The target is a putative glutamine amidotransferase from unclassified Verrucomicrobiota.

Target sequence: MKWLVTRGVSRAASRRYEDWLARLDIQCAVVHPGGRLPGTLNGYSALLLTGGGDVNPSLYGDRRGSDTGDIDDRRDQTELRLIGAFISERKPVFGICRGLQVLNVALRGRLIQHVPAWLEERGAREEHRKLGDQDSSHGLNLREGTRFADALAAIRDVNSAHHQALDPARLGNNLRVAALSPAGVIEAVEGTDATPALLGVQWHPERMPFDHPASSGLLRYMQELAARAGV

Starting minibinder sequence: QILFVVAAEKILNNPKKAKKYLKELKKKGNKKLAKELKKVIKALKKGDDNEEVLGFWKTFNEEDDEEAFKLMQKVVS

Predicted complex (target, then binder):
Amino acid sequence: MKWLVTRGVSRAASRRYEDWLARLDIQCAVVHPGGRLPGTLNGYSALLLTGGGDVNPSLYGDRRGSDTGDIDDRRDQTELRLIGAFISERKPVFGICRGLQVLNVALRGRLIQHVPAWLEERGAREEHRKLGDQDSSHGLNLREGTRFADALAAIRDVNSAHHQALDPARLGNNLRVAALSPAGVIEAVEGTDATPALLGVQWHPERMPFDHPASSGLLRYMQELAARAGV
Amino acid sequence: QILFVVAAEKILNNPKKAKKYLKELKKKGNKKLAKELKKVIKALKKGDDNEEVLGFWKTFNEEDDEEAFKLMQKVVS
């Protein structure tokens, strides 16, 4: 059984996700923006939504802000269709960075369109964007009582390379917060008990040293979820 | 209760279900969403409905109409 993996226009970025999956011998097929969807989900055990540009704010009923860019409507449409199809067949959906955000939007959640402005309004400072060529880093507060916290207690810090995030005022249906940054930016969500195979993270595990718990620990947990969803 | 993204996938890719939902929206007087859905139904015949489906999603989320969502549930059940 393979995972179906979405991508943006960057082949190098897509290769990082493929290489990350390969560390645990996870076979995958990649869907290009606006590319042909598989005629059946037979043979796929999970959907992985990967990083990229911003989700079109019209999809969550918002006006495009001045800092929102790099929109790809064909990618947005492809991923919304895949999310619906995988959930309909009770198969896991995993989201990384942009992938977390589009999963939230598919479930009628909203996004913070520019995290620096949102933090400033709250009297807080925390870097979530790249610093030159390097990802930034920050701590991670796991939410007590979540399956995420029980499985991934070793994760204490993560890399970061994003400027948008999930809006805590309107979280997607059947999602709950699993982790926050110290400043209160949502960094992970999991599905509620009705949708236990949904999981998303805001950081980039594919760019971390593999032996970091936020990379290999997360991937092993996703693999466990994909193995259980078949039953 | 079926999640929106699942119900939308089932309706927007099935002309029979899309037409059924259109009738329910018209009956309840939701003219704006019915107009967007009619565009989707026409685009299904052409085989490229990306722009029309995005327009429907936008209108649905702007209205945030619980009755329109309940009707969607009824059509897919």

Every structure and change in binding described here is a computed prediction, not a measurement.

## Mutant 1

Binder F4 rests against target R108, and binder L54 against target L59 and D73. Binder K10 and F60 graze target S88 and R108, respectively. If F4→L, K10→A, L54→I and F60→Y were made, would predicted binding suffer?

Prediction: Yes, severely. The mutant cannot be placed reliably on the target, and no single replacement can be blamed. The starting design stays.

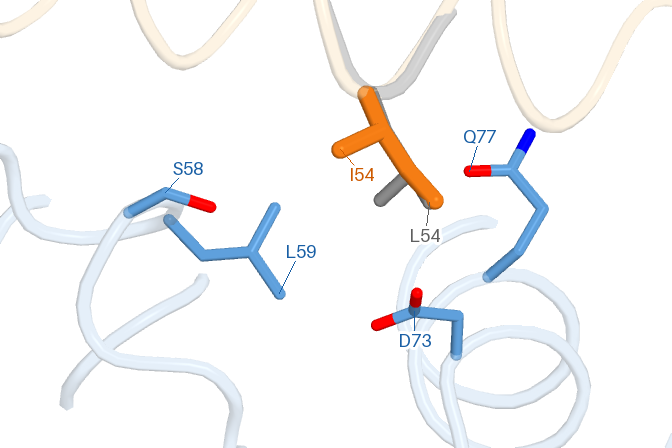
L54→I laid onto the earlier pose near target L59 and D73, with the old side chain gray, the new one orange and target residues blue. Throughout, dashed lines are the polar contacts of just the one model drawn; the text goes by what most predictions agree on, which may be fewer bonds.

## Mutant 2

Binder L3, in the N-terminal loop, touches target L107 and N174. Does the L3→F mutant show enhanced predicted affinity over the starting design?

Prediction: Yes, enhanced. F3 keeps both contacts and adds target I87 and P196, so the larger ring probably covers more of this mostly nonpolar patch. A few contacts shift elsewhere. L3→F is carried forward.

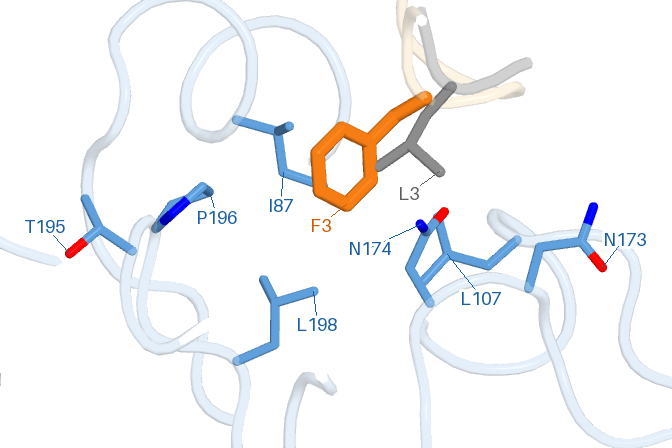
L3→F among target I87, L107, N174 and P196.

## Mutant 3

Binder N50, in helix 4, only brushes target D73 and Q77. Could you tell me whether N50→A improves the modelled affinity?

Prediction: No, affinity drops sharply, and no dependable binding mode emerges. The faint contacts of N50 do not explain so large a loss. The replacement is set aside.

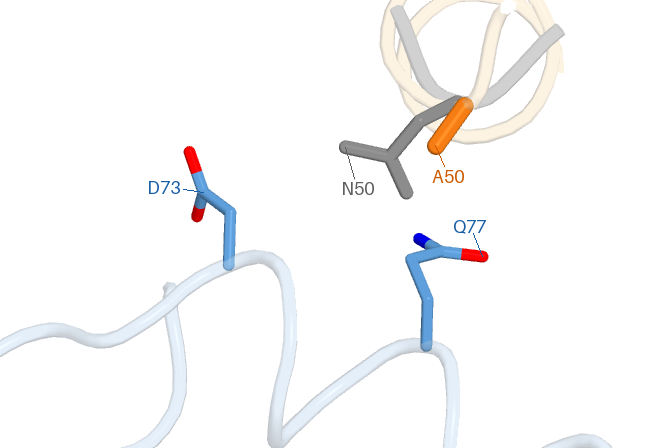
N50→A laid onto the earlier pose beside target D73 and Q77.

## Mutant 4

Binder V5, in helix 1, sits against target G84 and A106. What is the net effect on computed binding when the best design so far receives V5→F?

Prediction: A large net loss, with the binder's placement uncertain. Valine lies close to two very small residues, where a ring probably lacks room. V5 stays.

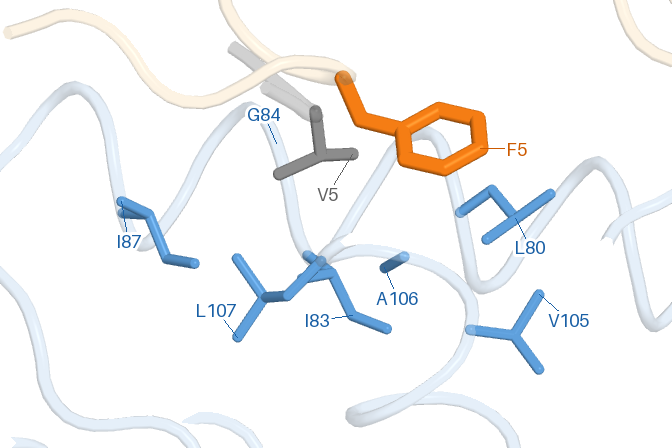
V5→F near target I83, G84 and A106.

## Mutant 5

In helix 4, binder N61 hydrogen-bonds to the backbone of target L59 and touches target Y60, while binder E62 meets target G61. What is the expected effect of N61→V with E62→R on binding?

Prediction: Negative, and strongly so. V61 touches target L59 and Y60, but its side chain cannot hydrogen-bond. R62 finds no lasting partner, and binder D64 loses its salt bridge to target R170. The missing polar links may be responsible. Neither replacement is kept.

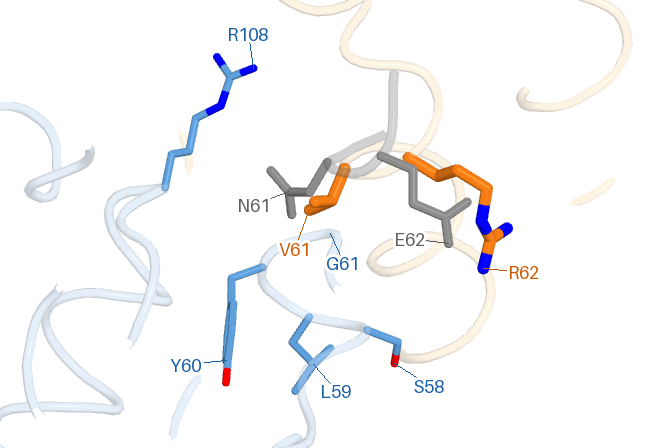
N61→V and E62→R near target L59, Y60 and G61.

## Mutant 6

Binder V6, in helix 1, contacts target G84, I87 and S88. Binder F69, in helix 5, skims target R108 and N173. If V6→I and F69→W were made, would modelled binding suffer?

Prediction: Yes, greatly. W69 settles against target R108, but I6 retains only target I87. The longer side chain may fit the target helix less well, though its effect is not isolated. Both replacements are dropped.

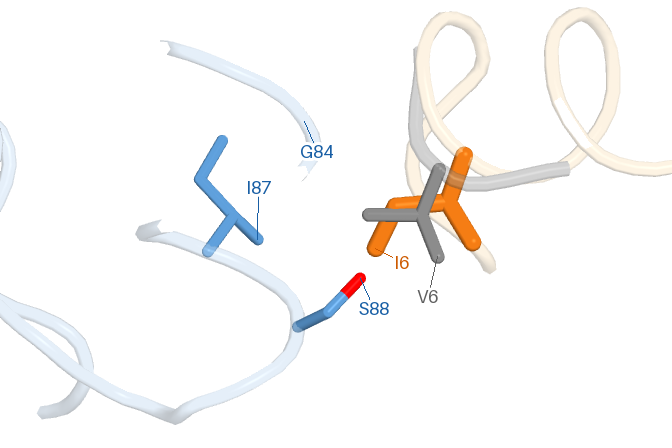
V6→I beside target G84, I87 and S88.

## Mutant 7

Target R81 is touched by binder E9, grazed by binder N13 and salt-bridged to binder D49. Binder L54 meets target L59 and D73. Does the mutant with E9→D, N13→D, D49→F and L54→V show enhanced predicted affinity over the best design so far?

Prediction: No, much diminished. D9 and D13 both form salt bridges with target R81, and F49 lies against target D73, R74 and Q77. However, V54 loses target L59, binder F3 loses target P196, and binder E66 loses its salt bridge to target R108. These losses may outweigh the new charge pairs, and the mutant is discarded.

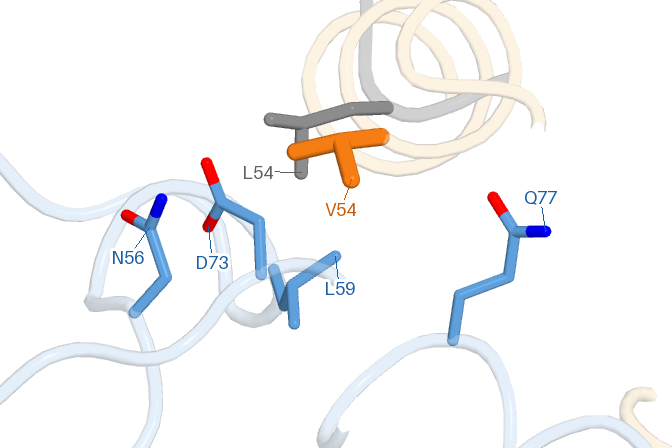
L54→V near target L59, D73 and Q77.

## Mutant 8

Binder W57, in helix 4, lies against target L59 and L80, and binder N61 bonds to the backbone of target L59. Could you say whether W57→F with N61→R improves computed affinity?

Prediction: No, affinity falls steeply, leaving no trustworthy complex. A smaller ring may cover the leucines less well, and arginine may be too long for the backbone bond. Neither is adopted.

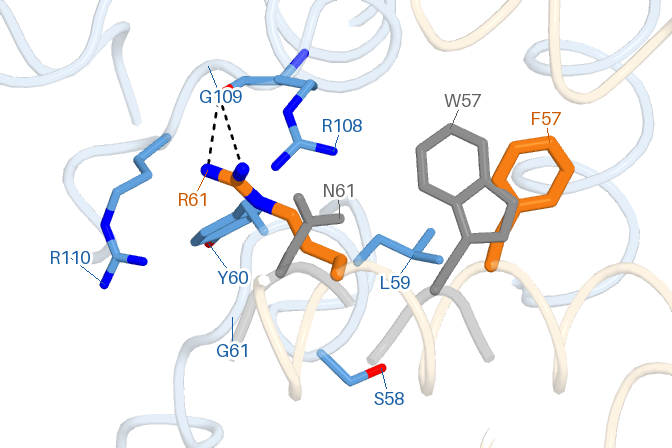
N61→R and W57→F with target L59, Y60 and R108.

## Mutant 9

Binder V6 touches target G84, I87 and S88, and binder L54 touches target L59 and D73. What is the net effect of V6→H and L54→Y on predicted binding?

Prediction: A heavy net loss, with no settled binding mode. Both replacements put polar rings where aliphatic side chains sit, and either could spoil the fit. The best design so far stands.

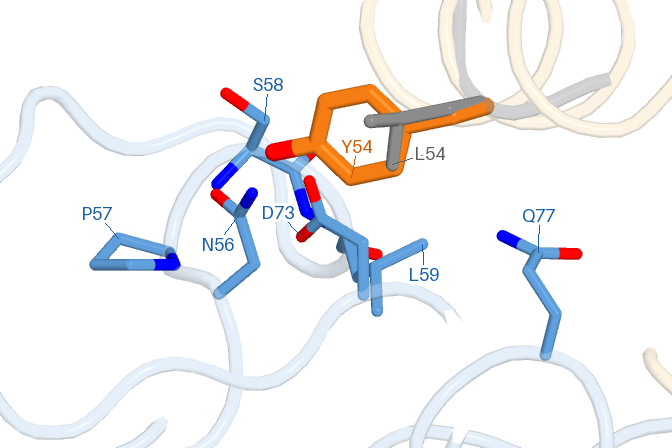
L54→Y laid onto the earlier pose near target N56, L59 and D73.

## Mutant 10

Binder F4 and, faintly, F60 touch target R108. Binder E9 meets target R81, and binder N61 bonds to target L59. How are F4→L, E9→L, F60→S and N61→E expected to affect binding?

Prediction: Negatively, by a wide margin. The modelled complex is unreliable. Removing the rings near target R108 or the hydrogen-bonding amide of binder N61 could each be costly. None is retained.

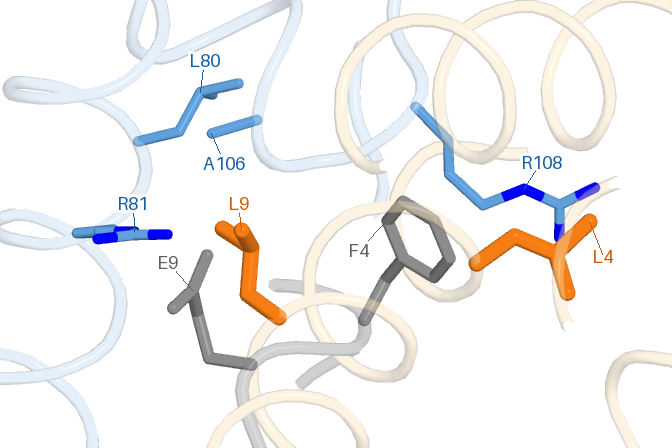
E9→L and F4→L laid onto the earlier pose near target R81 and R108.

## Mutant 11

Binder F4, in helix 1, leans on target R108, and aromatic rings often pair well with arginine's flat, charged end. If F4→W were made, would predicted binding suffer?

Prediction: Yes, badly, and the binder's position becomes uncertain. Being aromatic is apparently not enough, and the bulkier indole may not fit. F4 stays.

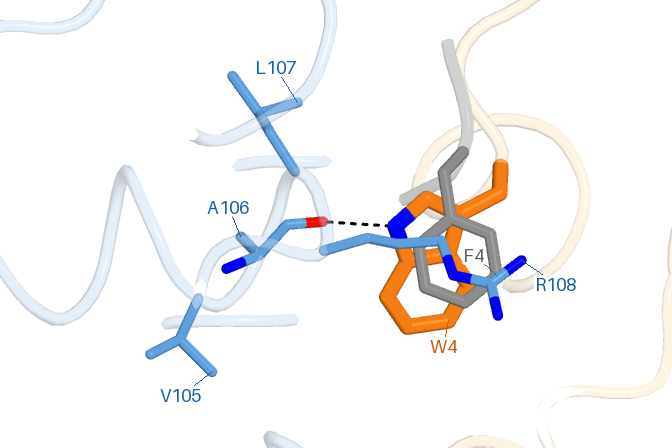
F4→W beside target A106, L107 and R108.

## Mutant 12

Binder F4 contacts target R108, binder V5 target G84 and A106, and binder E62 target G61. Binder F69 brushes target R108 and N173. Does the mutant with F4→Y, V5→Y, E62→S and F69→K show enhanced computed affinity?

Prediction: No, greatly diminished, with no credible placement. Crowding at binder position 5 would agree with mutant 4, though the other replacements may contribute. All are dropped.

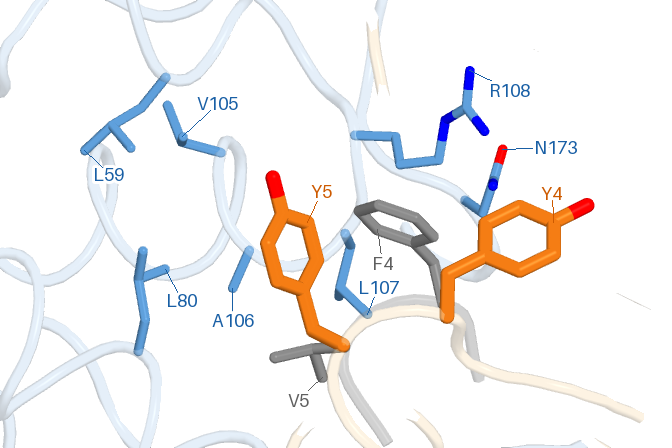
V5→Y and F4→Y near target L80, A106 and R108.

## Mutant 13

Binder E9, in helix 1, lies alongside target R81. Would you tell me whether E9→Y improves predicted affinity?

Prediction: No, affinity drops. Y9 reaches target R81, G84 and A85, while binder V6 loses target G84. The ring may displace its neighbour, and it removes a negative charge near an arginine. E9 stays.

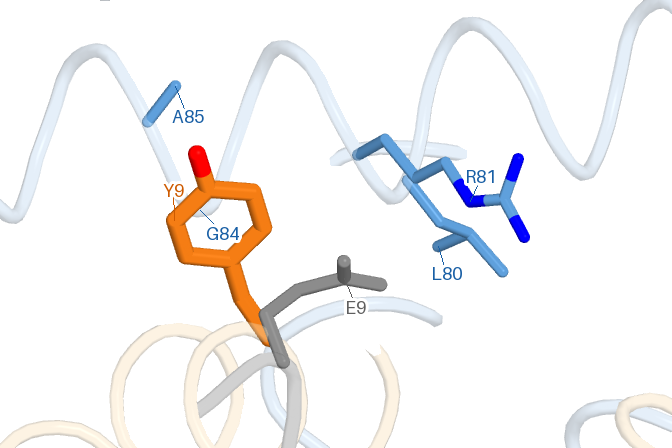
E9→Y beside target R81, G84 and A85.

## Mutant 14

Binder L54, in helix 4, spans target L59 and D73. What is the net effect on modelled binding of L54→V alone?

Prediction: A large net loss, without a well-defined complex. In this sequence context, the shorter valine may struggle to reach target L59, as in mutant 7. The best design so far is unchanged.

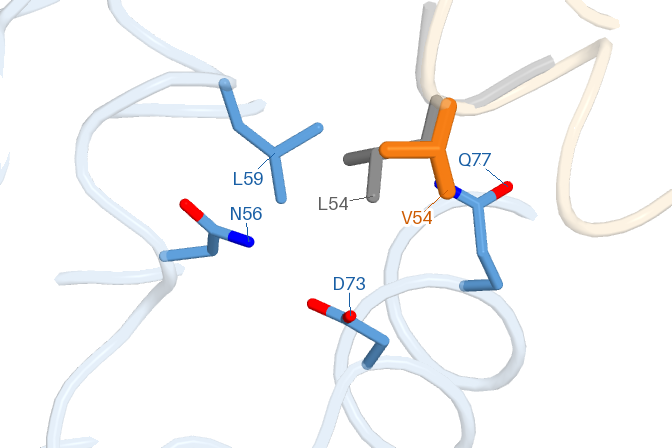
L54→V with target N56, L59, D73 and Q77.

## Mutant 15

Binder V6 meets target G84, I87 and S88, and binder E9 meets target R81. Binder N50 grazes target D73 and Q77, as binder F69 does target R108 and N173. What is the predicted effect of V6→A, E9→M, N50→S and F69→A on binding?

Prediction: Negative, markedly so. No reliable arrangement emerges. Trimming V6 plausibly removes useful packing, but the replacements cannot be judged separately. None is carried forward.

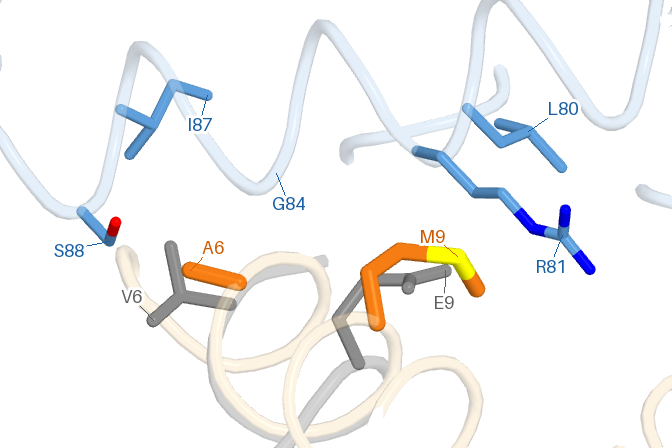
V6→A and E9→M near target R81, G84, I87 and S88.

## Mutant 16

Binder F3 covers target I87, L107, N174 and P196, and binder loop residue D49 pairs with target R81. Binder N50 skims target D73 and Q77, and binder L54 touches target L59 and D73. If F3→L, D49→F, N50→A and L54→V were made, would computed binding suffer?

Prediction: No, it would actually improve. A50 nestles against target D73, R74 and Q77, and V54 holds both target L59 and D73, while L3 and F49 make only light contact. Binder K10 gains a hydrogen bond to target S88 and binder N13 meets target R81, although binder N61, E62 and D64 each lose a contact.

N50→A and L54→V are each very harmful alone, so context matters. Perhaps shortening both lets helix 4 sit closer to the target, but no mutant isolates that pair. All four replacements are carried forward.

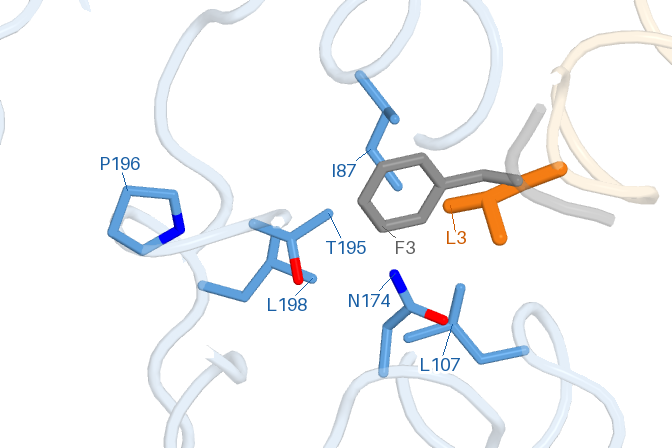
F3→L among target I87, L107, N174 and P196.

## Mutant 17

Binder L3 now lightly touches target I87, L107, N174 and T195. Does the L3→I mutant show enhanced predicted affinity over the best design so far?

Prediction: No, comparable. I3 rests against target N174. Binder K10 loses its hydrogen bond and binder E9 loses target G84, but binder E51 no longer sits near the like-charged target D73. These changes may cancel out. L3 stays.

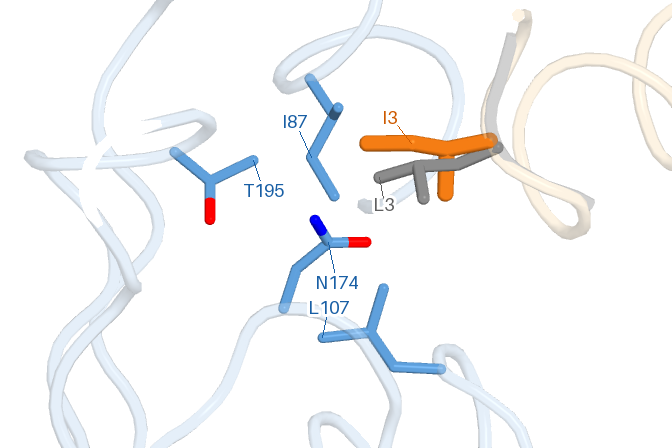
L3→I near target I87, L107, N174 and T195.

## Mutant 18

Binder L3 sits loosely by target I87, L107, N174 and T195, and binder F49 just reaches target Q77. Could you tell me whether L3→M with F49→Y improves modelled affinity?

Prediction: Yes, affinity improves. M3 fits against target L107 and N174, Y49 makes firmer contact with target Q77, and binder E51 is no longer close to target D73. Flexible methionine may adapt better to its patch, and tyrosine may suit the polar surroundings, but the credit cannot be divided. Both are kept.

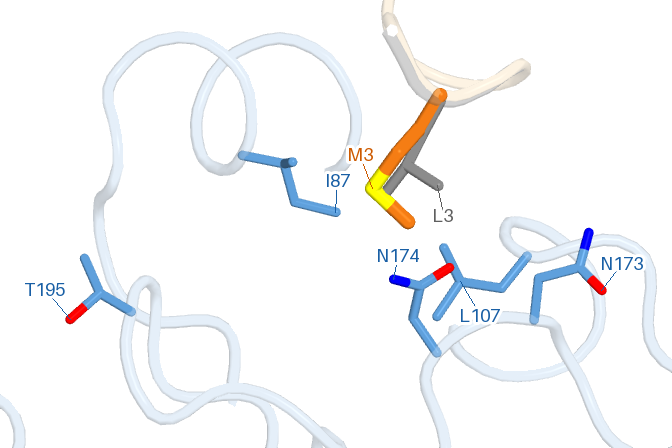
L3→M near target I87, L107 and N174.

## What the predictions favor

Mutant 18 is the best design overall and is predicted to bind far better than the start, from which it differs by L3→M, D49→Y, N50→A and L54→V.

Final sequence: QIMFVVAAEKILNNPKKAKKYLKELKKKGNKKLAKELKKVIKALKKGDYAEEVVGFWKTFNEEDDEEAFKLMQKVVS

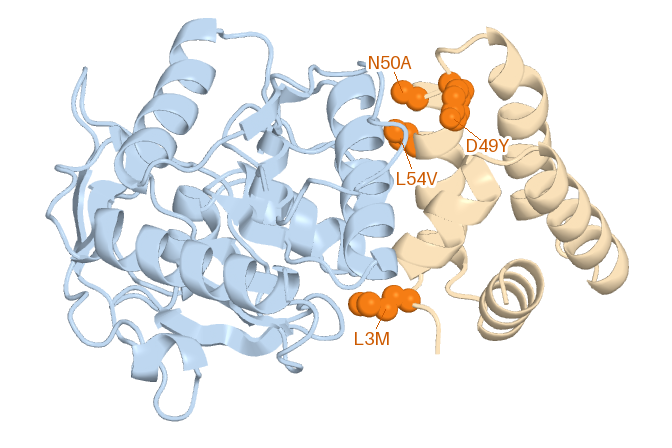
The final complex, with the target pale blue, the binder pale orange and side chains that differ from the start as orange spheres.

The predictions favor an interface carried by two binder helices. In helix 1, they favor phenylalanine at position 4 against target R108, compact valines at 5 and 6 around target G84, and glutamate at 9 beside target R81. In helix 4, they retain W57 over target L59 and L80, and N61 hydrogen-bonded to the backbone of target L59, though neither is ever replaced alone. Nearby, binder D64 and D48 supply negative charges for target R108 and R74, respectively.

Binder position 3 accepts several hydrophobic side chains near target L107 and N174. Around target D73 and Q77, the predictions favor small residues at binder positions 50 and 54 with an aromatic at 49, taken as a set. They disfavor shrinking 50 or 54 alone, tryptophan at 4, rings at 5, and tyrosine at 9, even though that tyrosine touches more of the target.